Biochemist: Which surface of the target does this binder cover? The target is a co-chaperone DjlA N-terminal domain-containing protein from Pseudomonadota, and the design is an 80-residue minibinder.

Target sequence: MFVQNLTAEQQSALIYLAHEIARADGSSDELQLGMVEILTKQSEDGVTEKAITVDELVTLFTTERAKCSLLLELLGVAHANEEYHLSEKDMIAGYARKLGISNEKLNALESWVEKQFALSREVTLLLD

Starting binder sequence: SLLQRNVIASVAEIARIFAKYYRGKAKEFHEKHGGEEARAFDDLIDLIMTPITMALVALLPKLLKIARKIDAKEEKRRNN

Predicted starting complex, target first:
Amino acid sequence: MFVQNLTAEQQSALIYLAHEIARADGSSDELQLGMVEILTKQSEDGVTEKAITVDELVTLFTTERAKCSLLLELLGVAHANEEYHLSEKDMIAGYARKLGISNEKLNALESWVEKQFALSREVTLLLD
Amino acid sequence: SLLQRNVIASVAEIARIFAKYYRGKAKEFHEKHGGEEARAFDDLIDLIMTPITMALVALLPKLLKIARKIDAKEEKRRNN
């Protein structure tokens, strides 16, 4: 949960971008929309989505911690249904490039998210 | 369906409760200790909350499958 590292304005942008990721395949996935609802509830009271352009992203997210927190949350939405599609990957890579996050850093963030989901699923299966 | 929406809403409400609690604790810690110690506390909260959130999300597919089965049975009962 990295939403706590973001300002209310940054949280509003996160919710917007998370919806864009969930819609990337032309239809909304129930698990991805559920993850967006979780992000919204983790945000400060009264925060709702606010549209942002890719160019505005640079002015709103300026610290490494905020940039990585944003990318980690978006990666979480993209992985929520166990399918990480190329369209979602391309969108997140675009955001990372605009923010000045290296490919090596993005790969590390992506790997961390994949490991977290894999670990959680493993224990769920072992308890079955 | 209404039951499926309630499952998602319940998980989201659990996440909200934890986030609000730890956000409050972070603010208290920032007021008492300042900069680098407050950052370390934020990192600790992230480490604690991430496994909890991921476990909740990993359970959603199973919970929604159960909700669909219940909805289907209720649909049959109403149509009889």
């Amino acid at each position: 949960m990295f939403v706590q590292n973001l300002t209310a304005e940054q949280q509003s942008a996160l919710i917007y971008l998370a919806h864009e990721i969930a819609r990337a395949d032309g239809s909304s996935d129930e698990l991805q929309l559920g993850m967006v609802e979780i992000l919204t509830k983790q945000s400060e009271d009264g925060v709702t989505e606010k549209a942002i352009t890719v160019d505005e992203l640079v002015t709103l997210f300026t610290t490494e911690r905020a940039k990585c927190s944003l990318l980690l949350e978006l990666l979480g939405v993209a992985h929520a249904n166990e399918e990480y599609h190329l369209s979602e990957k391309d969108m997140i890579a675009g955001y990372a490039r605009k923010l000045g996050i290296s490919n090596e850093k993005l790969n590390a963030l992506e790997s961390w998210v994949e490991k977290q989901f894999a670990l959680s699923r493993e224990v769920t299966l072992l308890l079955d | 369906s209404l039951l499926q929406r309630n499952v998602i809403a319940s998980v989201a409400e659990i996440a909200r409760i934890f986030a609000k609690y730890y956000r409050g604790k972070a603010k208290e810690f920032h007021e008492k200790h300042g900069g680098e110690e407050a950052r370390a506390f934020d990192d600790l909260i992230d480490l604690i909350m991430t496994p909890i959130t991921m476990a909740l999300v990993a359970l959603l597919p199973k919970l929604l499958k159960i909700a669909r089965k219940i909805d289907a049975k209720e649909e049959k009962r109403r149509n009889n």

Structural biologist: It is a mostly helical surface, where the target's hydrophobic Met1, Phe2, Leu31, Met35, Ile38 and Phe117 lie among polar and charged residues. All structures and outcomes here are computed, not measured, with each effect coming from a comparison of predicted interfaces.

Biochemist: With the starting design as the current lead, what does Arg23→Trp + Asp42→Leu do?

Structural biologist: Predicted binding is reduced. A charged residue on each of the binder's helices becomes hydrophobic, but neither design can be placed reliably on the target, so no contact explains the loss.

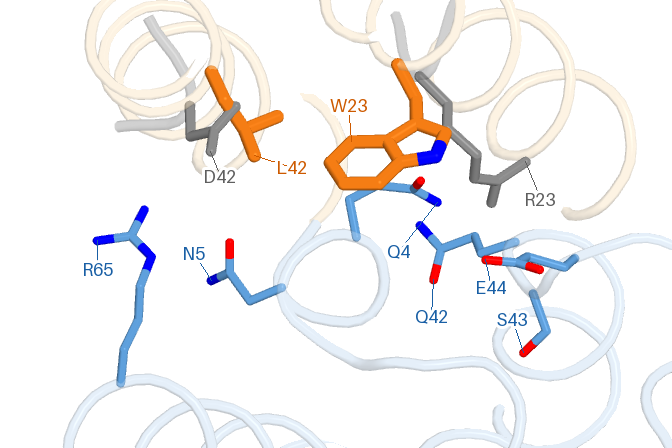
Arg23→Trp + Asp42→Leu, with old side chains in gray, new ones in orange and target residues, including Gln4, Gln42, Glu44 and Arg65, in blue. These views use one predicted model apiece and draw its polar contacts as dashes; a bond that most other predictions lack is treated as absent in the text.

Biochemist: And Met54→Ser, in helix 2?

Structural biologist: Predicted binding is essentially unchanged. A long hydrophobic side chain becomes small and polar, and the binder's placement stays uncertain.

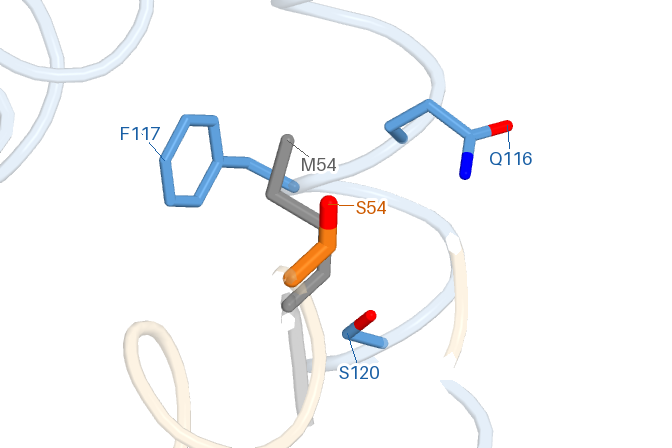
Met54→Ser with target Gln116, Phe117 and Ser120.

Biochemist: What about Leu64→Lys, further along that helix?

Structural biologist: There is no clear predicted gain or loss. The lysine adds a positive charge but finds no lasting partner on the target.

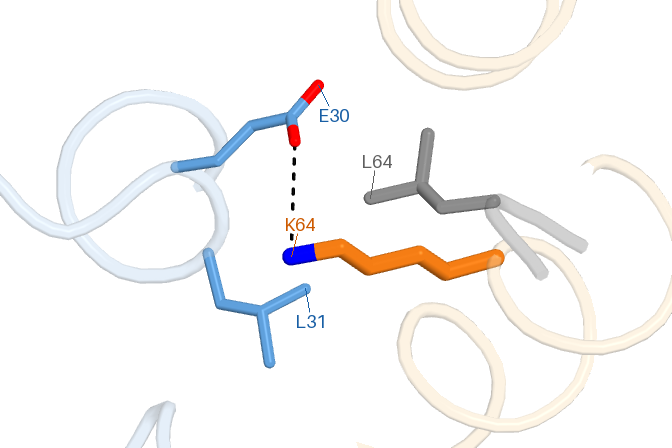
Leu64→Lys with target Glu30 and Leu31.

Biochemist: How does Arg5→Leu + Ala9→Gly + Val11→Ile fare?

Structural biologist: It leaves predicted binding about level. Helix 1 loses a charge, takes on a flexible glycine and grows a little at position 11, without settling into a defined position on the target.

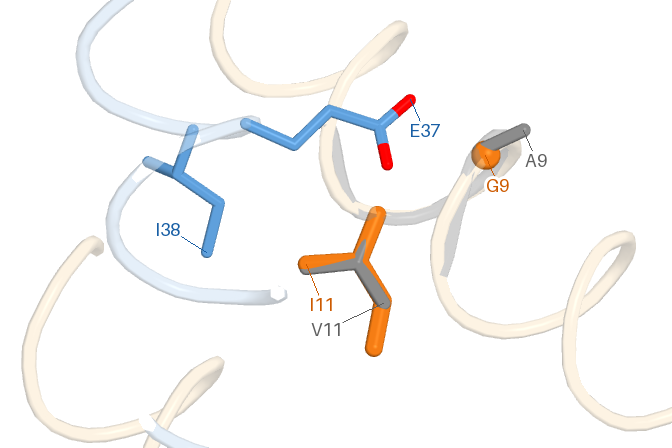
Ala9→Gly + Val11→Ile with target Glu37 and Ile38.

Biochemist: And Ala9→Thr + Arg23→Gln + Asp43→Ala?

Structural biologist: That variant is a predicted loss. It removes a charge from each helix and adds a beta-branched residue, which helices generally accommodate less well than alanine. Without a dependable model of the complex, the cause stays open.

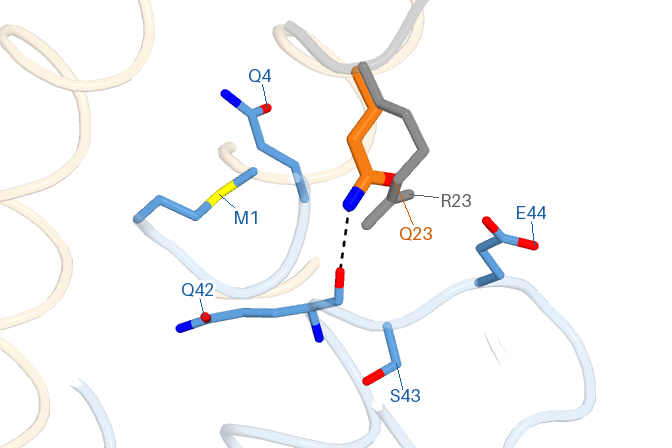
Arg23→Gln with target Gln42, Ser43 and Glu44.

Biochemist: What happens with Ile8→Tyr + Arg23→Asn + Ile45→Leu?

Structural biologist: Predicted binding is again reduced, with no trustworthy contacts to inspect. Replacing binder Arg23 with tryptophan, glutamine or asparagine accompanies a loss each time. That suggests the arginine is useful, although it never changes alone.

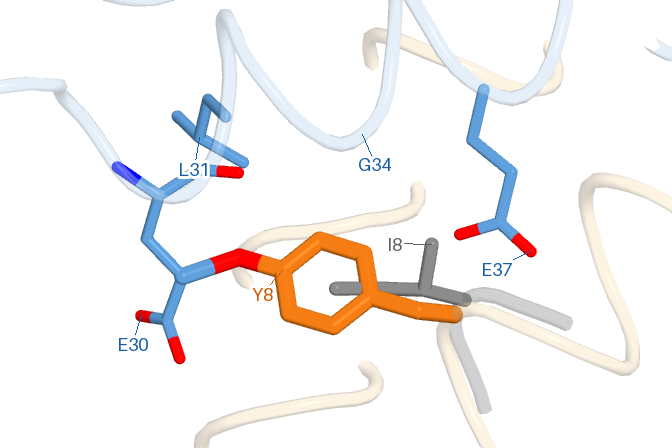
Ile8→Tyr with target Glu30, Leu31, Gly34 and Glu37.

Biochemist: What does Arg16→Lys do in helix 1?

Structural biologist: Predicted binding hardly moves. Both side chains are long and positively charged, so one plausibly stands in for the other, though the docking remains unresolved.

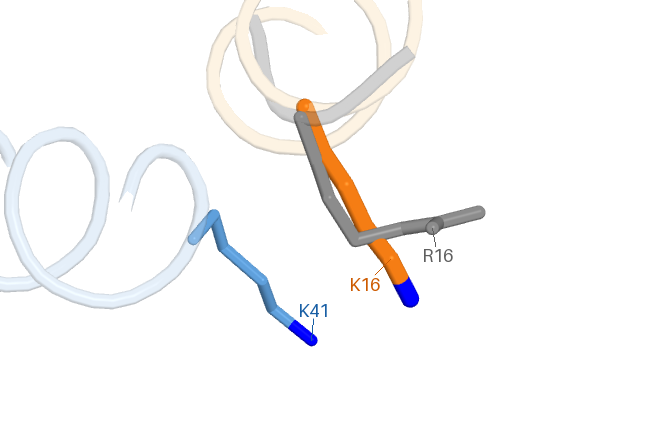
Arg16→Lys with target Lys41.

Biochemist: And the charge reversal Arg39→Glu, in helix 2?

Structural biologist: It makes little difference to predicted binding. Since neither design docks reliably, this says little about which charge the position would prefer in a formed interface.

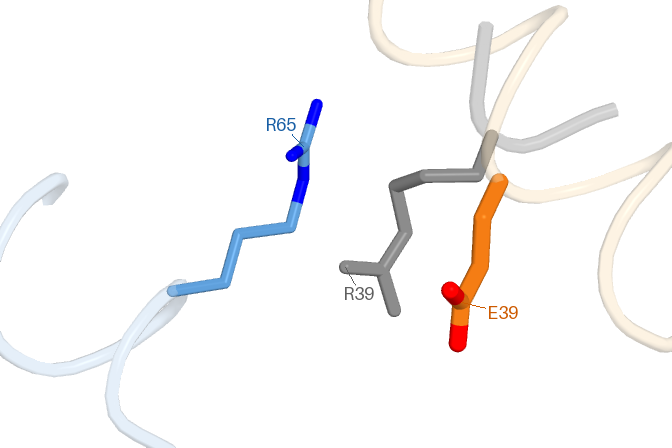
Arg39→Glu with target Arg65.

Biochemist: How about Arg16→Ile?

Structural biologist: It gives a predicted loss. Because lysine is tolerated here, the position may prefer a long, positive side chain to a branched hydrophobic one, but there are no reliable contacts to confirm that. The starting design is still the current lead.

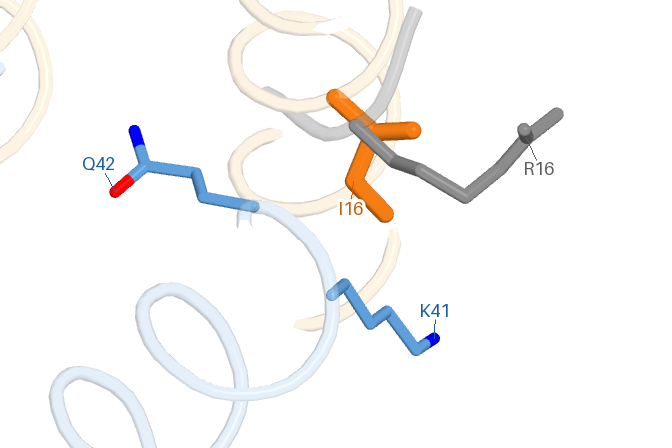
Arg16→Ile with target Lys41 and Gln42.

Biochemist: What comes of Val11→Leu + Ala26→Arg, both in helix 1?

Structural biologist: A large predicted gain, and the binder now takes a well-defined position on the target. Direct contacts hardly explain it: binder Leu11 has no consistent partner there, and Arg26 only grazes target Gln4. Leucine favors helices more than valine does, so it may steady the binder's fold, but the two substitutions cannot be separated. Both are carried forward in the current lead.

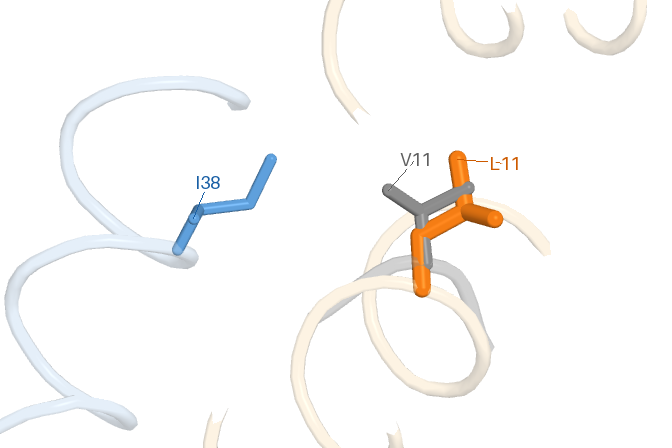
Val11→Leu with target Ile38.

Biochemist: On that background, what does Pro61→Arg do?

Structural biologist: Predicted binding is improved. The proline, in helix 2, rests against target Leu31. Arginine keeps that contact, packs against target Glu82 and forms a salt bridge with it, and donates a hydrogen bond to the backbone of target Ala80. Binder Leu64 also comes to lie against target Leu31.

Arginine seems to suit this spot because its hydrocarbon stem can cover a hydrophobic residue while its charged tip reaches polar partners. Removing proline may also regularize the helix. The substitution joins the current lead.

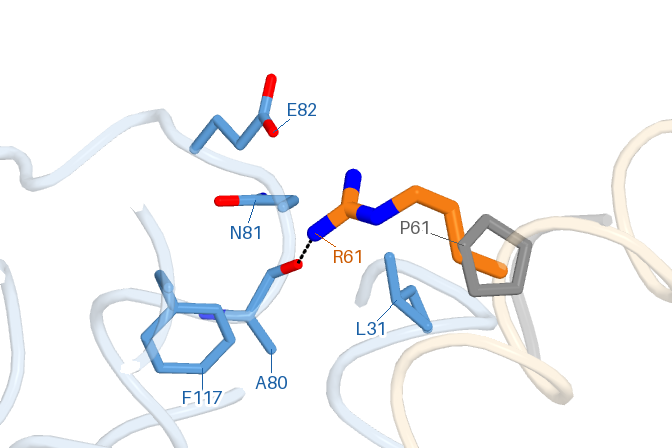
Pro61→Arg with target Leu31, Ala80 and Glu82.

Biochemist: And Glu31→Lys, in the binder's first helix?

Structural biologist: Predicted binding stays about the same. Neither side chain engages the target consistently, which probably explains why reversing the charge matters so little. The current lead keeps its glutamate.

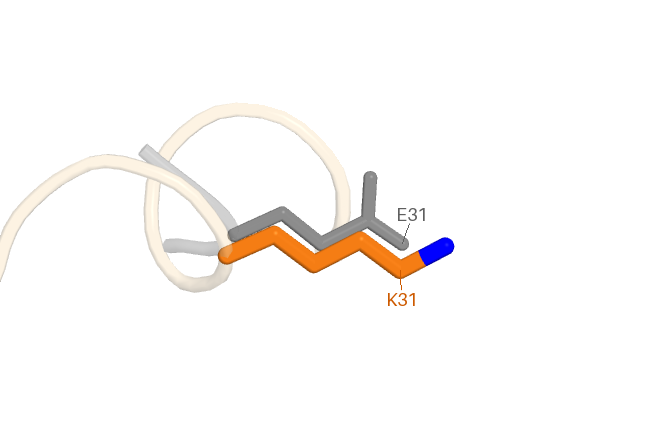
Glu31→Lys, with no target residue near enough to be drawn.

Biochemist: What about Asp42→Tyr + Ile45→His, in helix 2?

Structural biologist: The predicted loss is large. In the current lead, binder Asp42 brushes target Arg65 and binder Ile45 sits against target Gln4. With the two rings in their place, the complex is no longer modelled with confidence. They may fit poorly or disturb the binder's own packing, and either could be responsible.

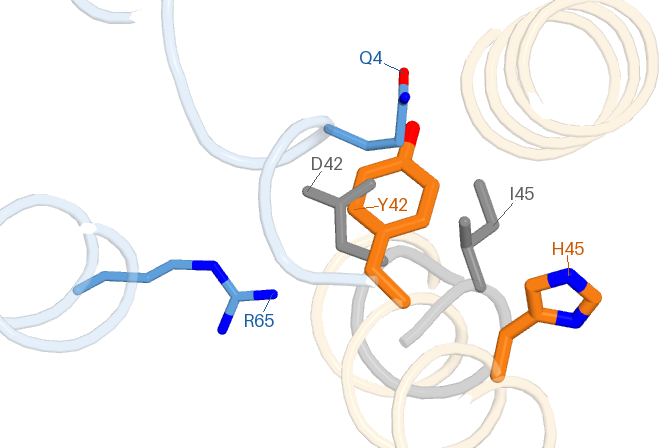
Asp42→Tyr + Ile45→His with target Gln4 and Arg65.

Biochemist: How does Ala15→Tyr + Met49→His + Leu64→Trp compare with the current lead?

Structural biologist: Predicted binding is sharply reduced, and the docking again becomes uncertain. All three original binder residues touch the target: Ala15 in helix 1 meets its Gln42, while in helix 2 Met49 meets its Gln4 and Leu64 its Glu30 and Leu31. Rigid aromatic rings may crowd these places, though no single one can be blamed.

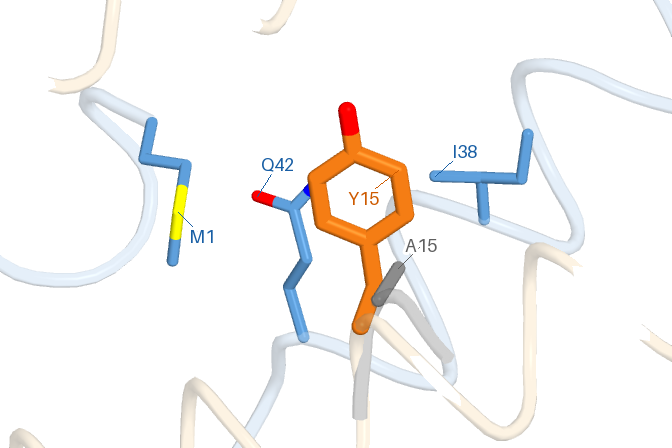
Ala15→Tyr with target Met1, Ile38 and Gln42.

Biochemist: What is the effect of Gln4→Arg + Asp43→Asn + Pro51→Val?

Structural biologist: This is a predicted gain. Near the start of helix 1, binder Gln4 hydrogen-bonds to target Glu30; arginine makes a salt bridge instead and preserves the packing. In helix 2 the trade runs the other way, as the salt bridge from binder Asp43 to target Arg65 becomes a hydrogen bond from asparagine. Binder Val51 makes no persistent contact with the target, but replacing proline may relax the helix.

Other contacts shift too. Binder Arg39, Met49 and Thr50 gain packing against target Arg65, Gln42 and Met1, respectively, while binder Ala15 loses it with target Gln42 and binder Met54 with target Met1. The credit belongs to the combination, and all three substitutions enter the current lead.

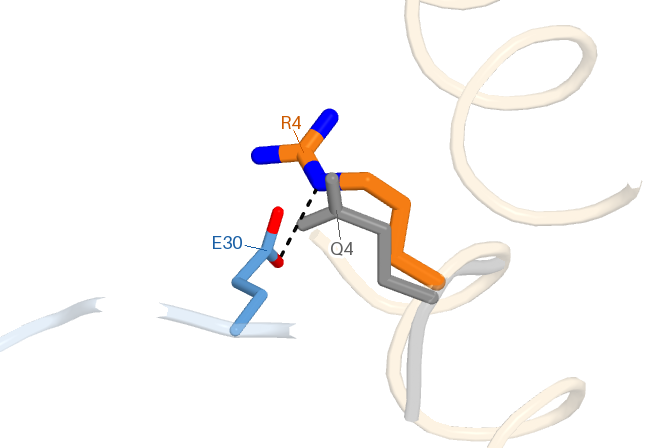
Gln4→Arg with target Glu30.

Biochemist: And Arg4→Asn + Arg26→Asn + Asp46→Leu?

Structural biologist: That brings a large predicted loss. Binder Asp46, in helix 2, lies against target Phe2, hydrogen-bonds to target Gln4 and Asn5, and forms a salt bridge with target Arg65. Leucine offers only packing, against target Met1 and Phe2.

Meanwhile, binder Asn4 holds target Glu30 by a hydrogen bond in place of the salt bridge, and Asn26 gives up the faint touch on target Gln4. Binder Met49 loses its packing with target Gln4 and Gln42, and Thr53 with target Met35, although Ala15 regains target Gln42. The broken polar network is a likely cause, but it is not isolated.

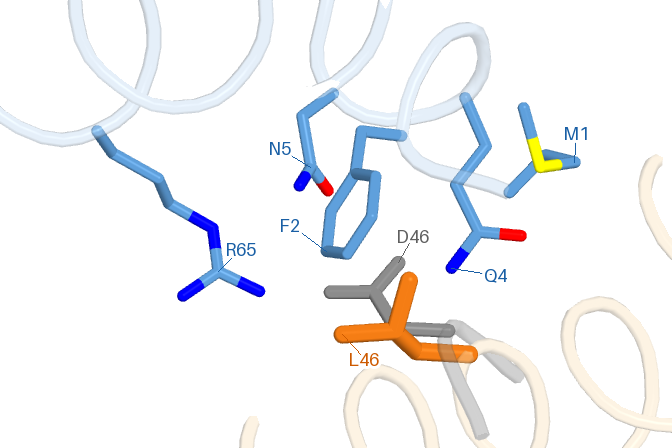
Asp46→Leu with target Met1, Phe2, Gln4, Asn5 and Arg65.

Biochemist: What does Asp46→Glu + Leu56→Phe do?

Structural biologist: Predicted binding is greatly reduced. Glutamate keeps the links to target Phe2, Asn5 and Arg65 and adds packing against Asn5, but loses the hydrogen bond to target Gln4. Binder position 56 only skims target Ile38 with either side chain. These changes look modest for such a loss. Aspartate's shorter reach may matter, or phenylalanine may disturb the binder itself.

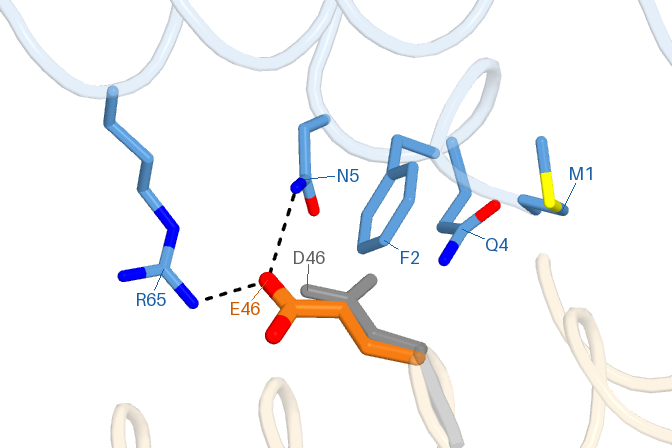
Asp46→Glu with target Phe2, Gln4, Asn5 and Arg65.

Biochemist: And Arg4→Met + Asp46→Leu?

Structural biologist: Here too the predicted loss is large. Binder Met4 still lies against target Glu30, and Leu46 against target Phe2, but both salt bridges and the aspartate's hydrogen bonds are gone. Binder Arg39, Ile45 and Met49 also lose packing with target Arg65, Gln4 and Gln42, respectively.

New contacts do not compensate: binder Tyr22 meets target Gln4, Val57 meets target Phe117, and Arg61 hydrogen-bonds to the backbone of target His79. Hydrophobic contact appears to be a poor replacement for polar pairing at one or both substituted sites.

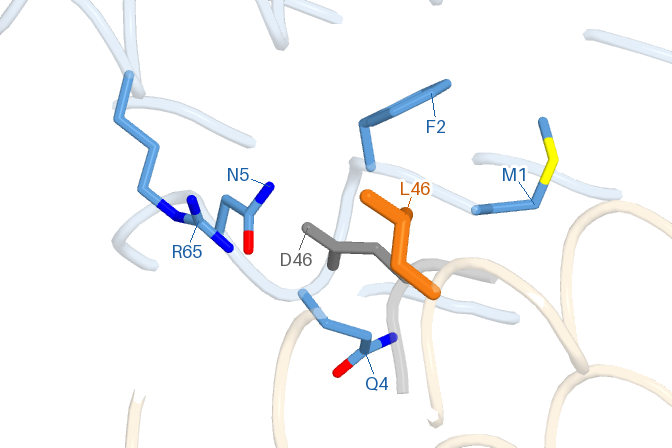
Asp46→Leu with target Phe2, Gln4, Asn5 and Arg65.

Biochemist: Which design comes out best overall?

Structural biologist: The one carrying Gln4→Arg + Val11→Leu + Ala26→Arg + Asp43→Asn + Pro51→Val + Pro61→Arg. Its predicted binding is greatly improved over the start, and its interface is modelled with confidence.

Final binder sequence: SLLRRNVIASLAEIARIFAKYYRGKRKEFHEKHGGEEARAFDNLIDLIMTVITMALVALLRKLLKIARKIDAKEEKRRNN

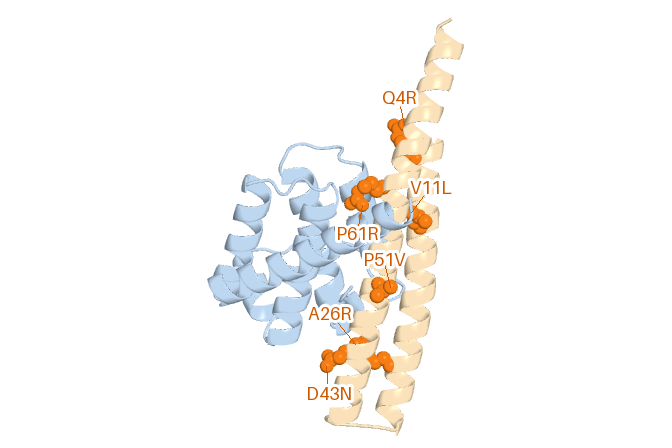
The whole final complex, with the target in pale blue, the binder in pale orange and side chains that differ from the start as orange spheres.

Biochemist: So what does this target want from a binder?

Structural biologist: The predictions favor small or aliphatic side chains through the middle of the interface. Binder Ile8 and Ala12 lie along the target helix from Gly34 to Lys41. Binder Met49, Thr50 and Thr53 gather around target Met1, Met54 meets target Phe117, Val57 covers target Met35, and Leu60 and Leu64 cover target Leu31.

Around that, they favor matched polar partners: arginine at binder position 4 for target Glu30, aspartate at 46 for target Gln4, Asn5 and Arg65, and arginine at 61 for target Glu82 and the Ala80 backbone. Only the last is supported by a lone substitution. They also favor keeping binder Arg23, which finally hydrogen-bonds to the backbone of target Gln42, along with arginine or lysine at 16 and the Leu11 and Arg26 pair, whose benefit seems indirect.

They disfavor proline at binder position 61 and isoleucine at 16. On the evidence of combined substitutions, they also argue against replacing binder Asp46, even with glutamate, and against crowding aromatic rings into contact positions such as 15, 45, 49 and 64.